# Fitting a minibinder to a Fis family regulator

How can a small protein cover exposed leucines without stranding the polar and charged side chains around them? That is the problem posed by this mostly helical site on a Fis family transcriptional regulator from Burkholderiaceae. Every structure and change in binding described here is computed, not measured.

The target sequence: MDQASVREQSLAYHLALATCRNGHGNGHLCNELMRAIYVAWFLQQAGYGNEPVEKFKTTEHAIEDALARAHESNEWLLAGDAMPAFEGLLALHDSQLAVAPLHKIIEAERRLKHFLAGTASSPIPETDRGDF

The starting binder, 66 residues long: SVKEFLKLLKKLLKQNEKYILNPKEKEKVIKRIIKEFQKLDDFEENKDLIEDLVTVAVSYVYRWKN

Structure prediction before any mutation:
Amino acid sequence: MDQASVREQSLAYHLALATCRNGHGNGHLCNELMRAIYVAWFLQQAGYGNEPVEKFKTTEHAIEDALARAHESNEWLLAGDAMPAFEGLLALHDSQLAVAPLHKIIEAERRLKHFLAGTASSPIPETDRGDF
Amino acid sequence: SVKEFLKLLKKLLKQNEKYILNPKEKEKVIKRIIKEFQKLDDFEENKDLIEDLVTVAVSYVYRWKN
């Protein structure tokens, strides 16, 4: 992995969001956005960025809802009210790529691959449960 | 066709790479790339999507220069 490949992947994330925003989303694009959430999370855990966990959970829940809806109705809908959170997430990731050394980015991508190869539902801790 | 769209977009970004380094040329590059997509049979059907994606891609490349 090199800087050019990192930029191409980041561009793909921005294009995935724009495509979903225009109502042309699909399973591949939602999976791309899920990868963006988790790689940005792993880079923040590595010390790059300081966004509240709620932002990551908001975007993750929007992807989970789109997947559940597609299972029931065969339509891939990313909620319009989640778009600002995704825009903020991709802005965070842009800033991470501007300052993180390449080896830290490669390490975050390895953590993403490891997570995707496993069976865990999310690498992001629970923040708010409303369980009282 | 989204995959085919992205392949063409990447090609056009490469062909305009030297102009993309100049921020004053951003709008000209966007217009030039959209003109190439106007040659496609389904351009009018997908006009708003194509114009938004080209704008996003060119804007991203301009922001990424250090």

The binder's third helix lies across the site. Its Leu49 rests against target Asn22 and His24, and its Asp52 forms a salt bridge with target Arg21 and a hydrogen bond to Asn22. Binder Leu53 and Val56 together cover target His14, Leu15 and Ala18. Farther along, binder Tyr60 hydrogen-bonds to target Ser10 and the Arg7 backbone, while binder Trp64 leans on target Arg7 and Leu97.

## K10E and N46E

What happens when helices 1 and 3 each gain a glutamate? Predicted binding is much weaker. Binder Lys10 and Asn46 only graze target Glu8 and His24, respectively, and the mutant cannot be placed reliably. Repulsion from target Glu8 is plausible, but neither replacement is tested alone.

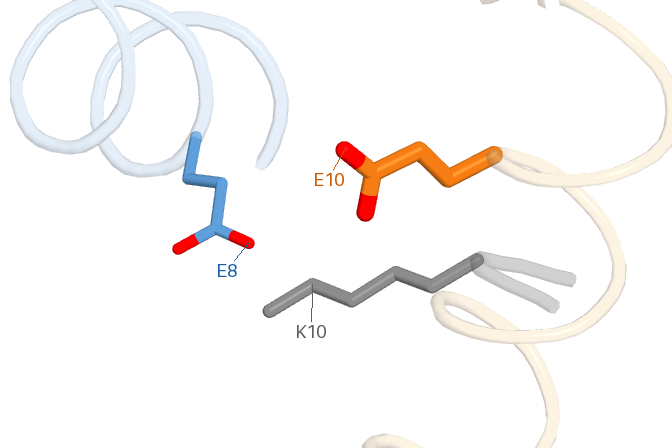
K10E near target Glu8, with the old side chain gray, the new one orange and the target residue blue. Throughout, dashed lines are the polar contacts of just the one model drawn; a bond that most other predictions lack is treated as absent in the text.

## D48K and W64M

How does a charge reversal fare alongside a slimmer hydrophobic side chain? The pair is computed to be favorable and becomes the current lead. Binder Lys48, like the aspartate, just brushes target Asn22. Binder Met64 meets target Asp94 instead of Arg7 and Leu97, and binder Leu53 loses target Ala18. These contacts do not reveal which replacement helps.

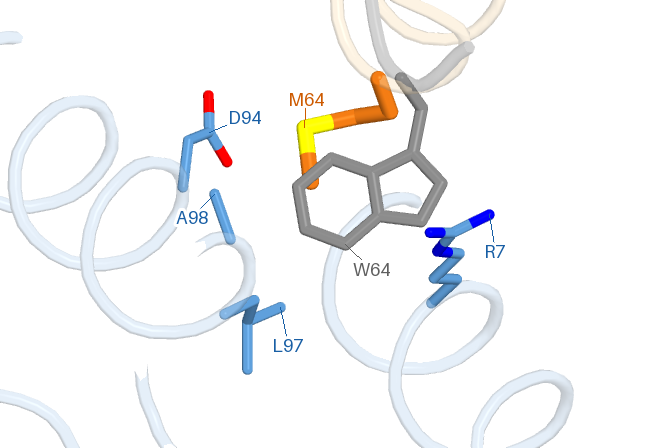
W64M beside target Arg7, Asp94, Leu97 and Ala98.

## L8F, K48D and N66Q

What if Asp48 returns, with two replacements away from the interface? This is expected to reduce affinity. Binder positions 8 and 66 still make no lasting contact, and 48 stays marginal. Binder Leu53 regains target Ala18, but binder Leu9 and Met64 lose target Leu15 and Asp94, respectively, which may outweigh that gain.

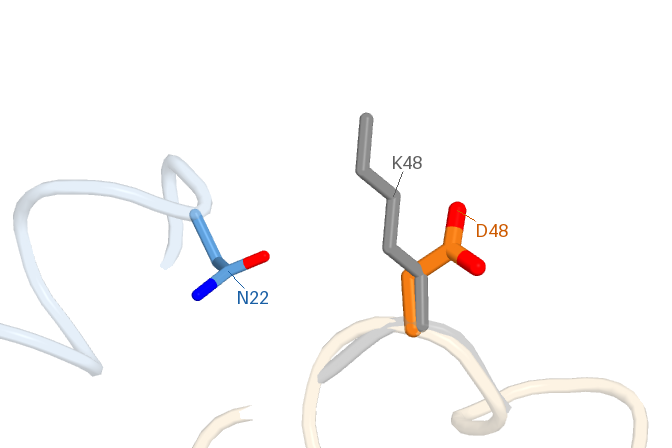
K48D next to target Asn22.

## L49F and L53H

Can rings stand in for two interface leucines? The mutant is predicted to be strongly deleterious. Binder Phe49 adds target Thr19 to its partners, while binder His53 keeps target Leu15, reaches Ala18 and hydrogen-bonds to Thr19. Added contacts need not help: burying a polar imidazole against leucine may cost more than its hydrogen bonds repay.

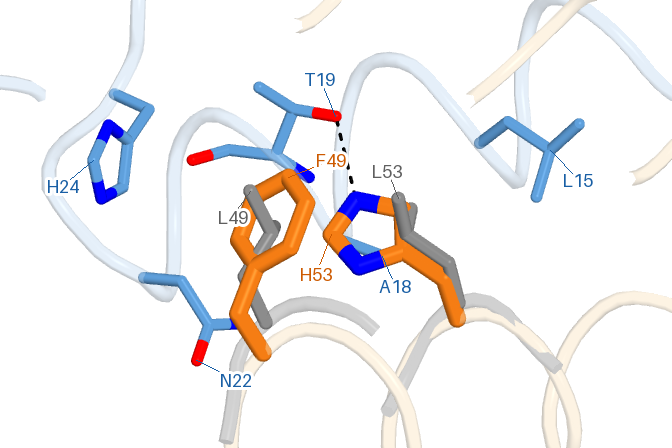
L49F and L53H among target Leu15, Ala18, Thr19, Asn22 and His24.

## L49H

Does histidine suit the polar surroundings of binder position 49? It is expected to reduce affinity sharply. It retains target Asn22 and His24, adding contact with Thr19 and a hydrogen bond to Asn22. The contacts do not explain the loss, though histidine presumably pays more than leucine to shed its water.

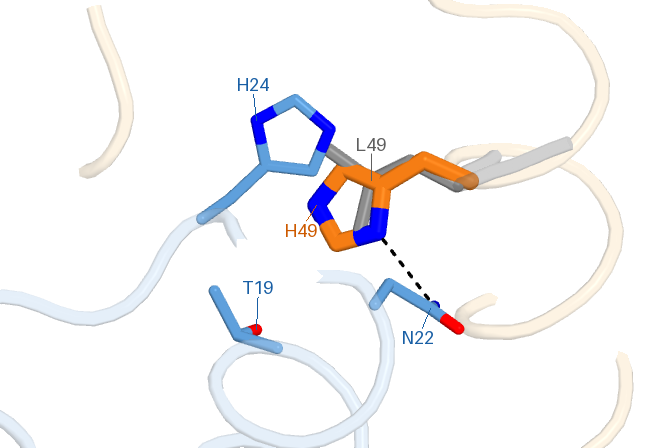
L49H with target Thr19, Asn22 and His24.

## A57R

What follows when a small alanine becomes arginine? The replacement is computed to be highly unfavorable. Binder Ala57 lies just within reach of target Leu11 and Leu15, and the mutant has no dependable bound arrangement. A long, charged side chain probably fits poorly beside these leucines.

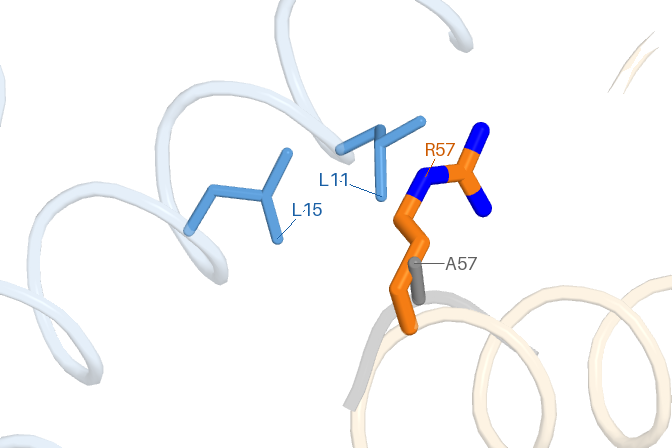
A57R laid onto the earlier design's pose, near target Leu11 and Leu15.

## K10I and V56H

How do isoleucine on helix 1 and histidine on helix 3 perform together? Predicted binding is far weaker. Binder Ile10 gives up the faint contact with target Glu8. Where binder Val56 sits against target His14, histidine merely skims target Arg21, suggesting lost central packing, although either replacement could contribute.

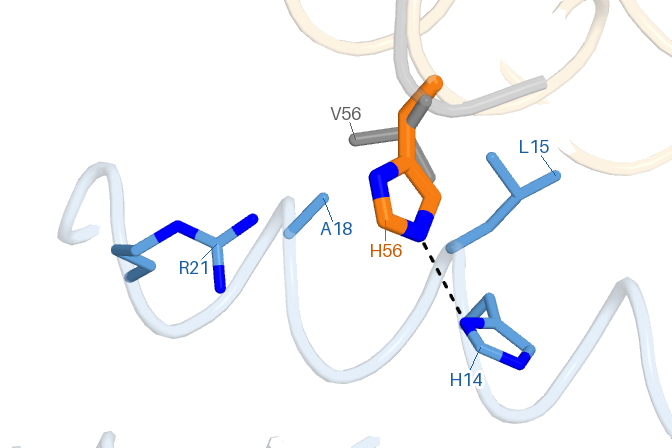
V56H among target His14, Leu15, Ala18 and Arg21.

## Q15E, Q38K and K48D

Does rearranging peripheral charges matter? The combination is predicted to be very deleterious. Binder positions 15 and 38 have no persistent target partner before or after, and 48 still grazes target Asn22. Binder Leu9 loses target Leu15 as binder Leu53 gains target Ala18, but these shifts hardly explain so large an effect.

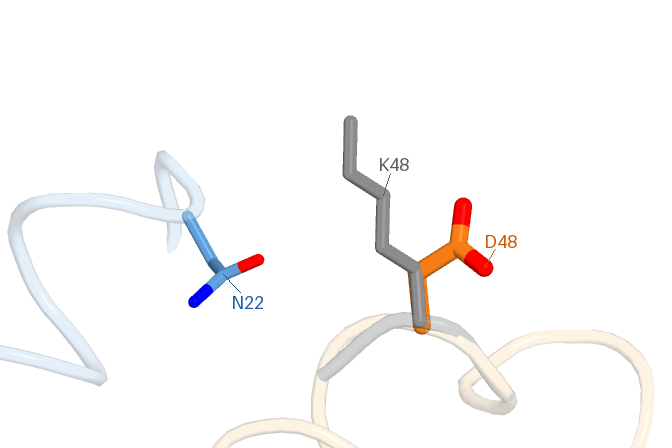
K48D beside target Asn22.

## K48T and A57L

What about leucine at binder position 57, with threonine at 48? Affinity is expected to fall greatly. The original residues make only glancing contacts, and the mutant's placement is uncertain. Since both arginine and leucine at 57 accompany large losses, crowding is a reasonable inference, though Thr48 may share responsibility.

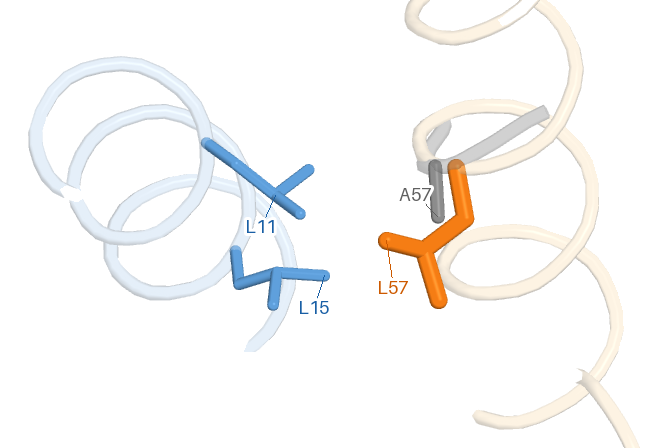
A57L near target Leu11 and Leu15.

## K10Y

What does an aromatic ring do at binder position 10? Predicted binding is stronger, and Tyr10 joins Lys48 and Met64 in the current lead. Whereas lysine brushes target Glu8, tyrosine lies against target Leu11, and binder Val56 recovers contact with target Leu15. A broad ring may cover this hydrophobic patch in a way that neither glutamate nor the shorter isoleucine can.

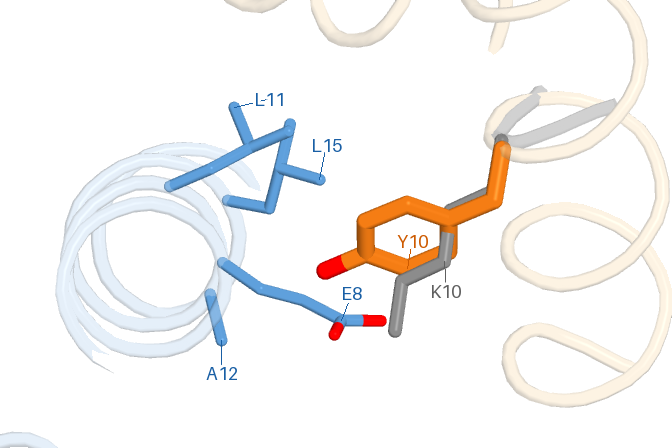
K10Y with target Glu8, Leu11, Ala12 and Leu15.

## K48I, D52Y and L53N

Can helix 3 take a different pattern of polar and nonpolar residues? This one is computed to be strongly unfavorable, with no trustworthy model of the complex. It removes binder Asp52, the salt-bridge partner of target Arg21, and binder Leu53, which covers target Leu15. Either loss could matter, and the effect of Ile48 cannot be separated.

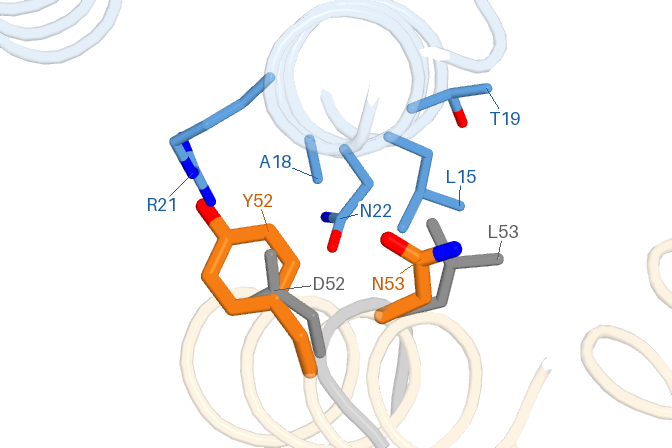
D52Y and L53N laid onto the earlier design's pose, near target Leu15, Arg21 and Asn22.

## L49F, L53A and Y60F

What if hydrophobic bulk is redistributed along helix 3? Predicted binding becomes much weaker. Binder Phe49 again adds target Thr19, and binder Phe60 keeps its ring contacts without tyrosine's hydrogen bonds. Binder Ala53 scarcely reaches target Leu15, which binder Val56 also loses, so uncovering that leucine is a possible cause.

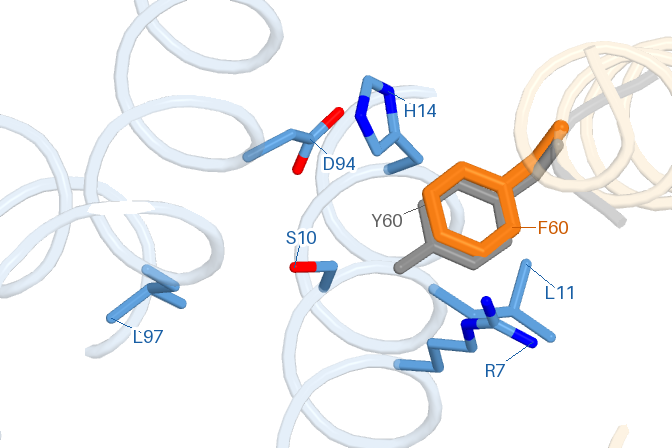
Y60F among target Arg7, Ser10, Leu11 and His14.

## L49Q, Y60M and M64S

How does the binder respond to replacements at both ends of the site? These are expected to reduce affinity severely, and the bound position is unresolved. The leucine facing target Asn22 and His24, the ring covering target Leu11 and His14, and the methionine beside target Asp94 all disappear, plausibly leaving too little nonpolar surface.

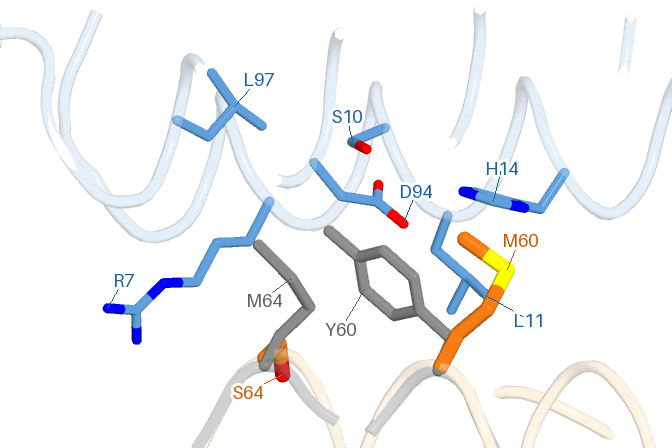
Y60M and M64S laid onto the earlier design's pose, near target Ser10, Leu11, His14 and Asp94.

## V2S and L53Y

What comes of serine at binder position 2 and tyrosine at 53? The pair is predicted to be highly deleterious. In the current lead, Val2 meets target Thr19 and Leu53 meets target Leu15; the mutant's contacts cannot be assigned reliably. Tyrosine may crowd the center, while serine may sacrifice packing at the edge.

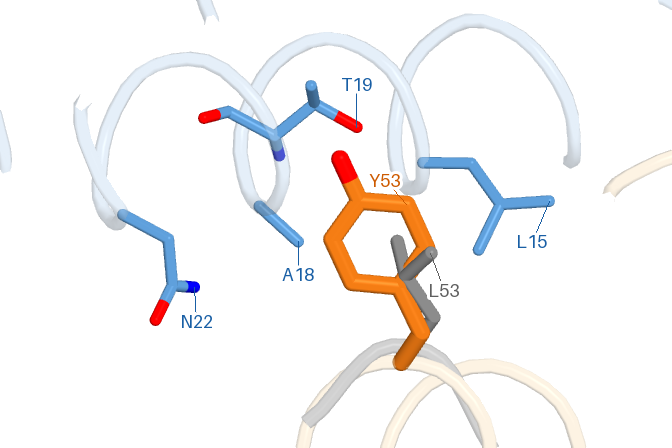
L53Y laid onto the earlier design's pose, near target Leu15, Ala18, Thr19 and Asn22.

## Y60F

Does binder Tyr60 need its hydroxyl? Removing it is predicted to be roughly neutral, and the current lead keeps tyrosine. Phenylalanine loses the hydrogen bonds to target Ser10 and the Arg7 backbone, yet still covers Ser10, Leu11 and His14 and also contacts Arg7 and Asp94. The ring appears to matter most, which points toward L49F, L53A or their combination in the earlier mutant containing Y60F.

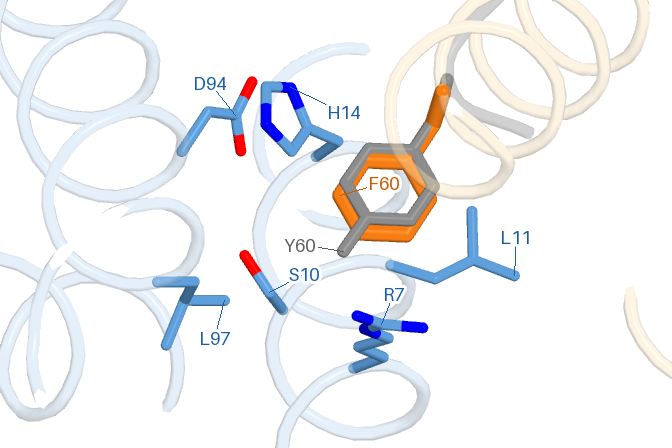
Y60F with target Arg7, Ser10, Leu11, His14 and Asp94.

## K18E, L21T and V56T

What happens when binder Val56 becomes threonine alongside two replacements outside the interface? The mutant is expected to enhance affinity and becomes the current lead. Binder Thr56 preserves contact with target His14 and Leu15 and adds a hydrogen bond to Arg21. Unlike histidine, threonine offers polarity in valine's shape. That may explain the gain, but binder Glu18 and Thr21 could contribute without making lasting target contacts.

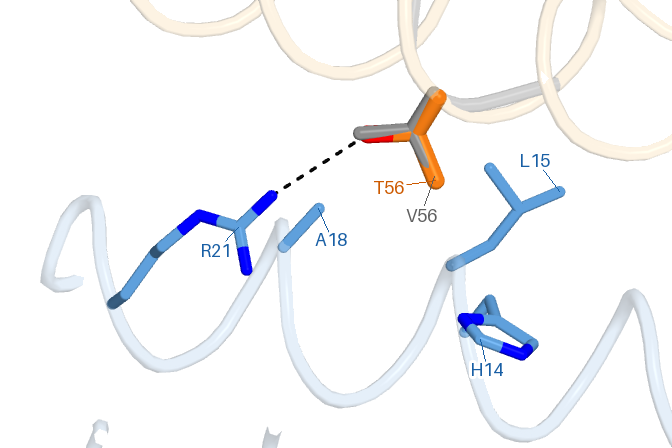
V56T among target His14, Leu15, Ala18 and Arg21.

## What the target asks of a binder

The best design carries K10Y, K18E, L21T, D48K, V56T and W64M. Its predicted binding is much stronger than that of the starting binder, and its interface is modelled with confidence.

Its sequence: SVKEFLKLLYKLLKQNEEYITNPKEKEKVIKRIIKEFQKLDDFEENKKLIEDLVTTAVSYVYRMKN

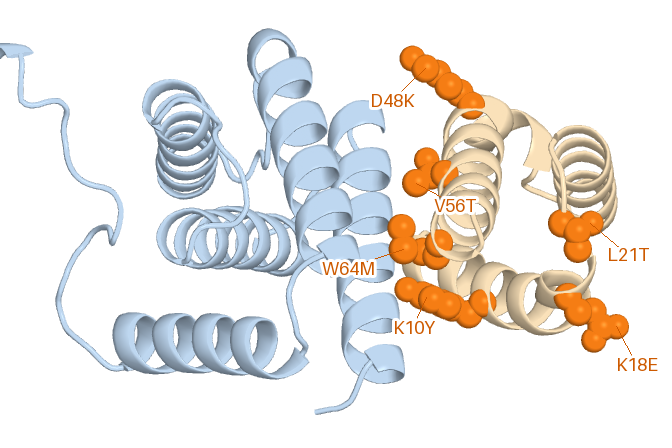
The whole final complex, with the target pale blue, the binder pale orange and side chains that differ from the start as orange spheres.

The predictions favor covering target Leu11 and Leu15 from two helices, using binder Leu6, Leu9 and an aromatic residue at 10 on one side, and Leu53 and tyrosine or phenylalanine at 60 on the other. They also favor leucine at binder position 49, a compact branched residue at 56 and a small one at 57.

Around this core, the preferred model pairs binder Asp52 and Thr56 with target Arg21, and places binder Met64 beside a salt bridge from binder Arg63 to target Asp94. Lysine is retained at binder position 48, though it is never tested alone. The predictions argue against histidine at 49 and arginine at 57 and, less directly, against other bulk at 57 or any of the replacements tried at 53. They reward a suitable shape and polarity more consistently than extra contacts.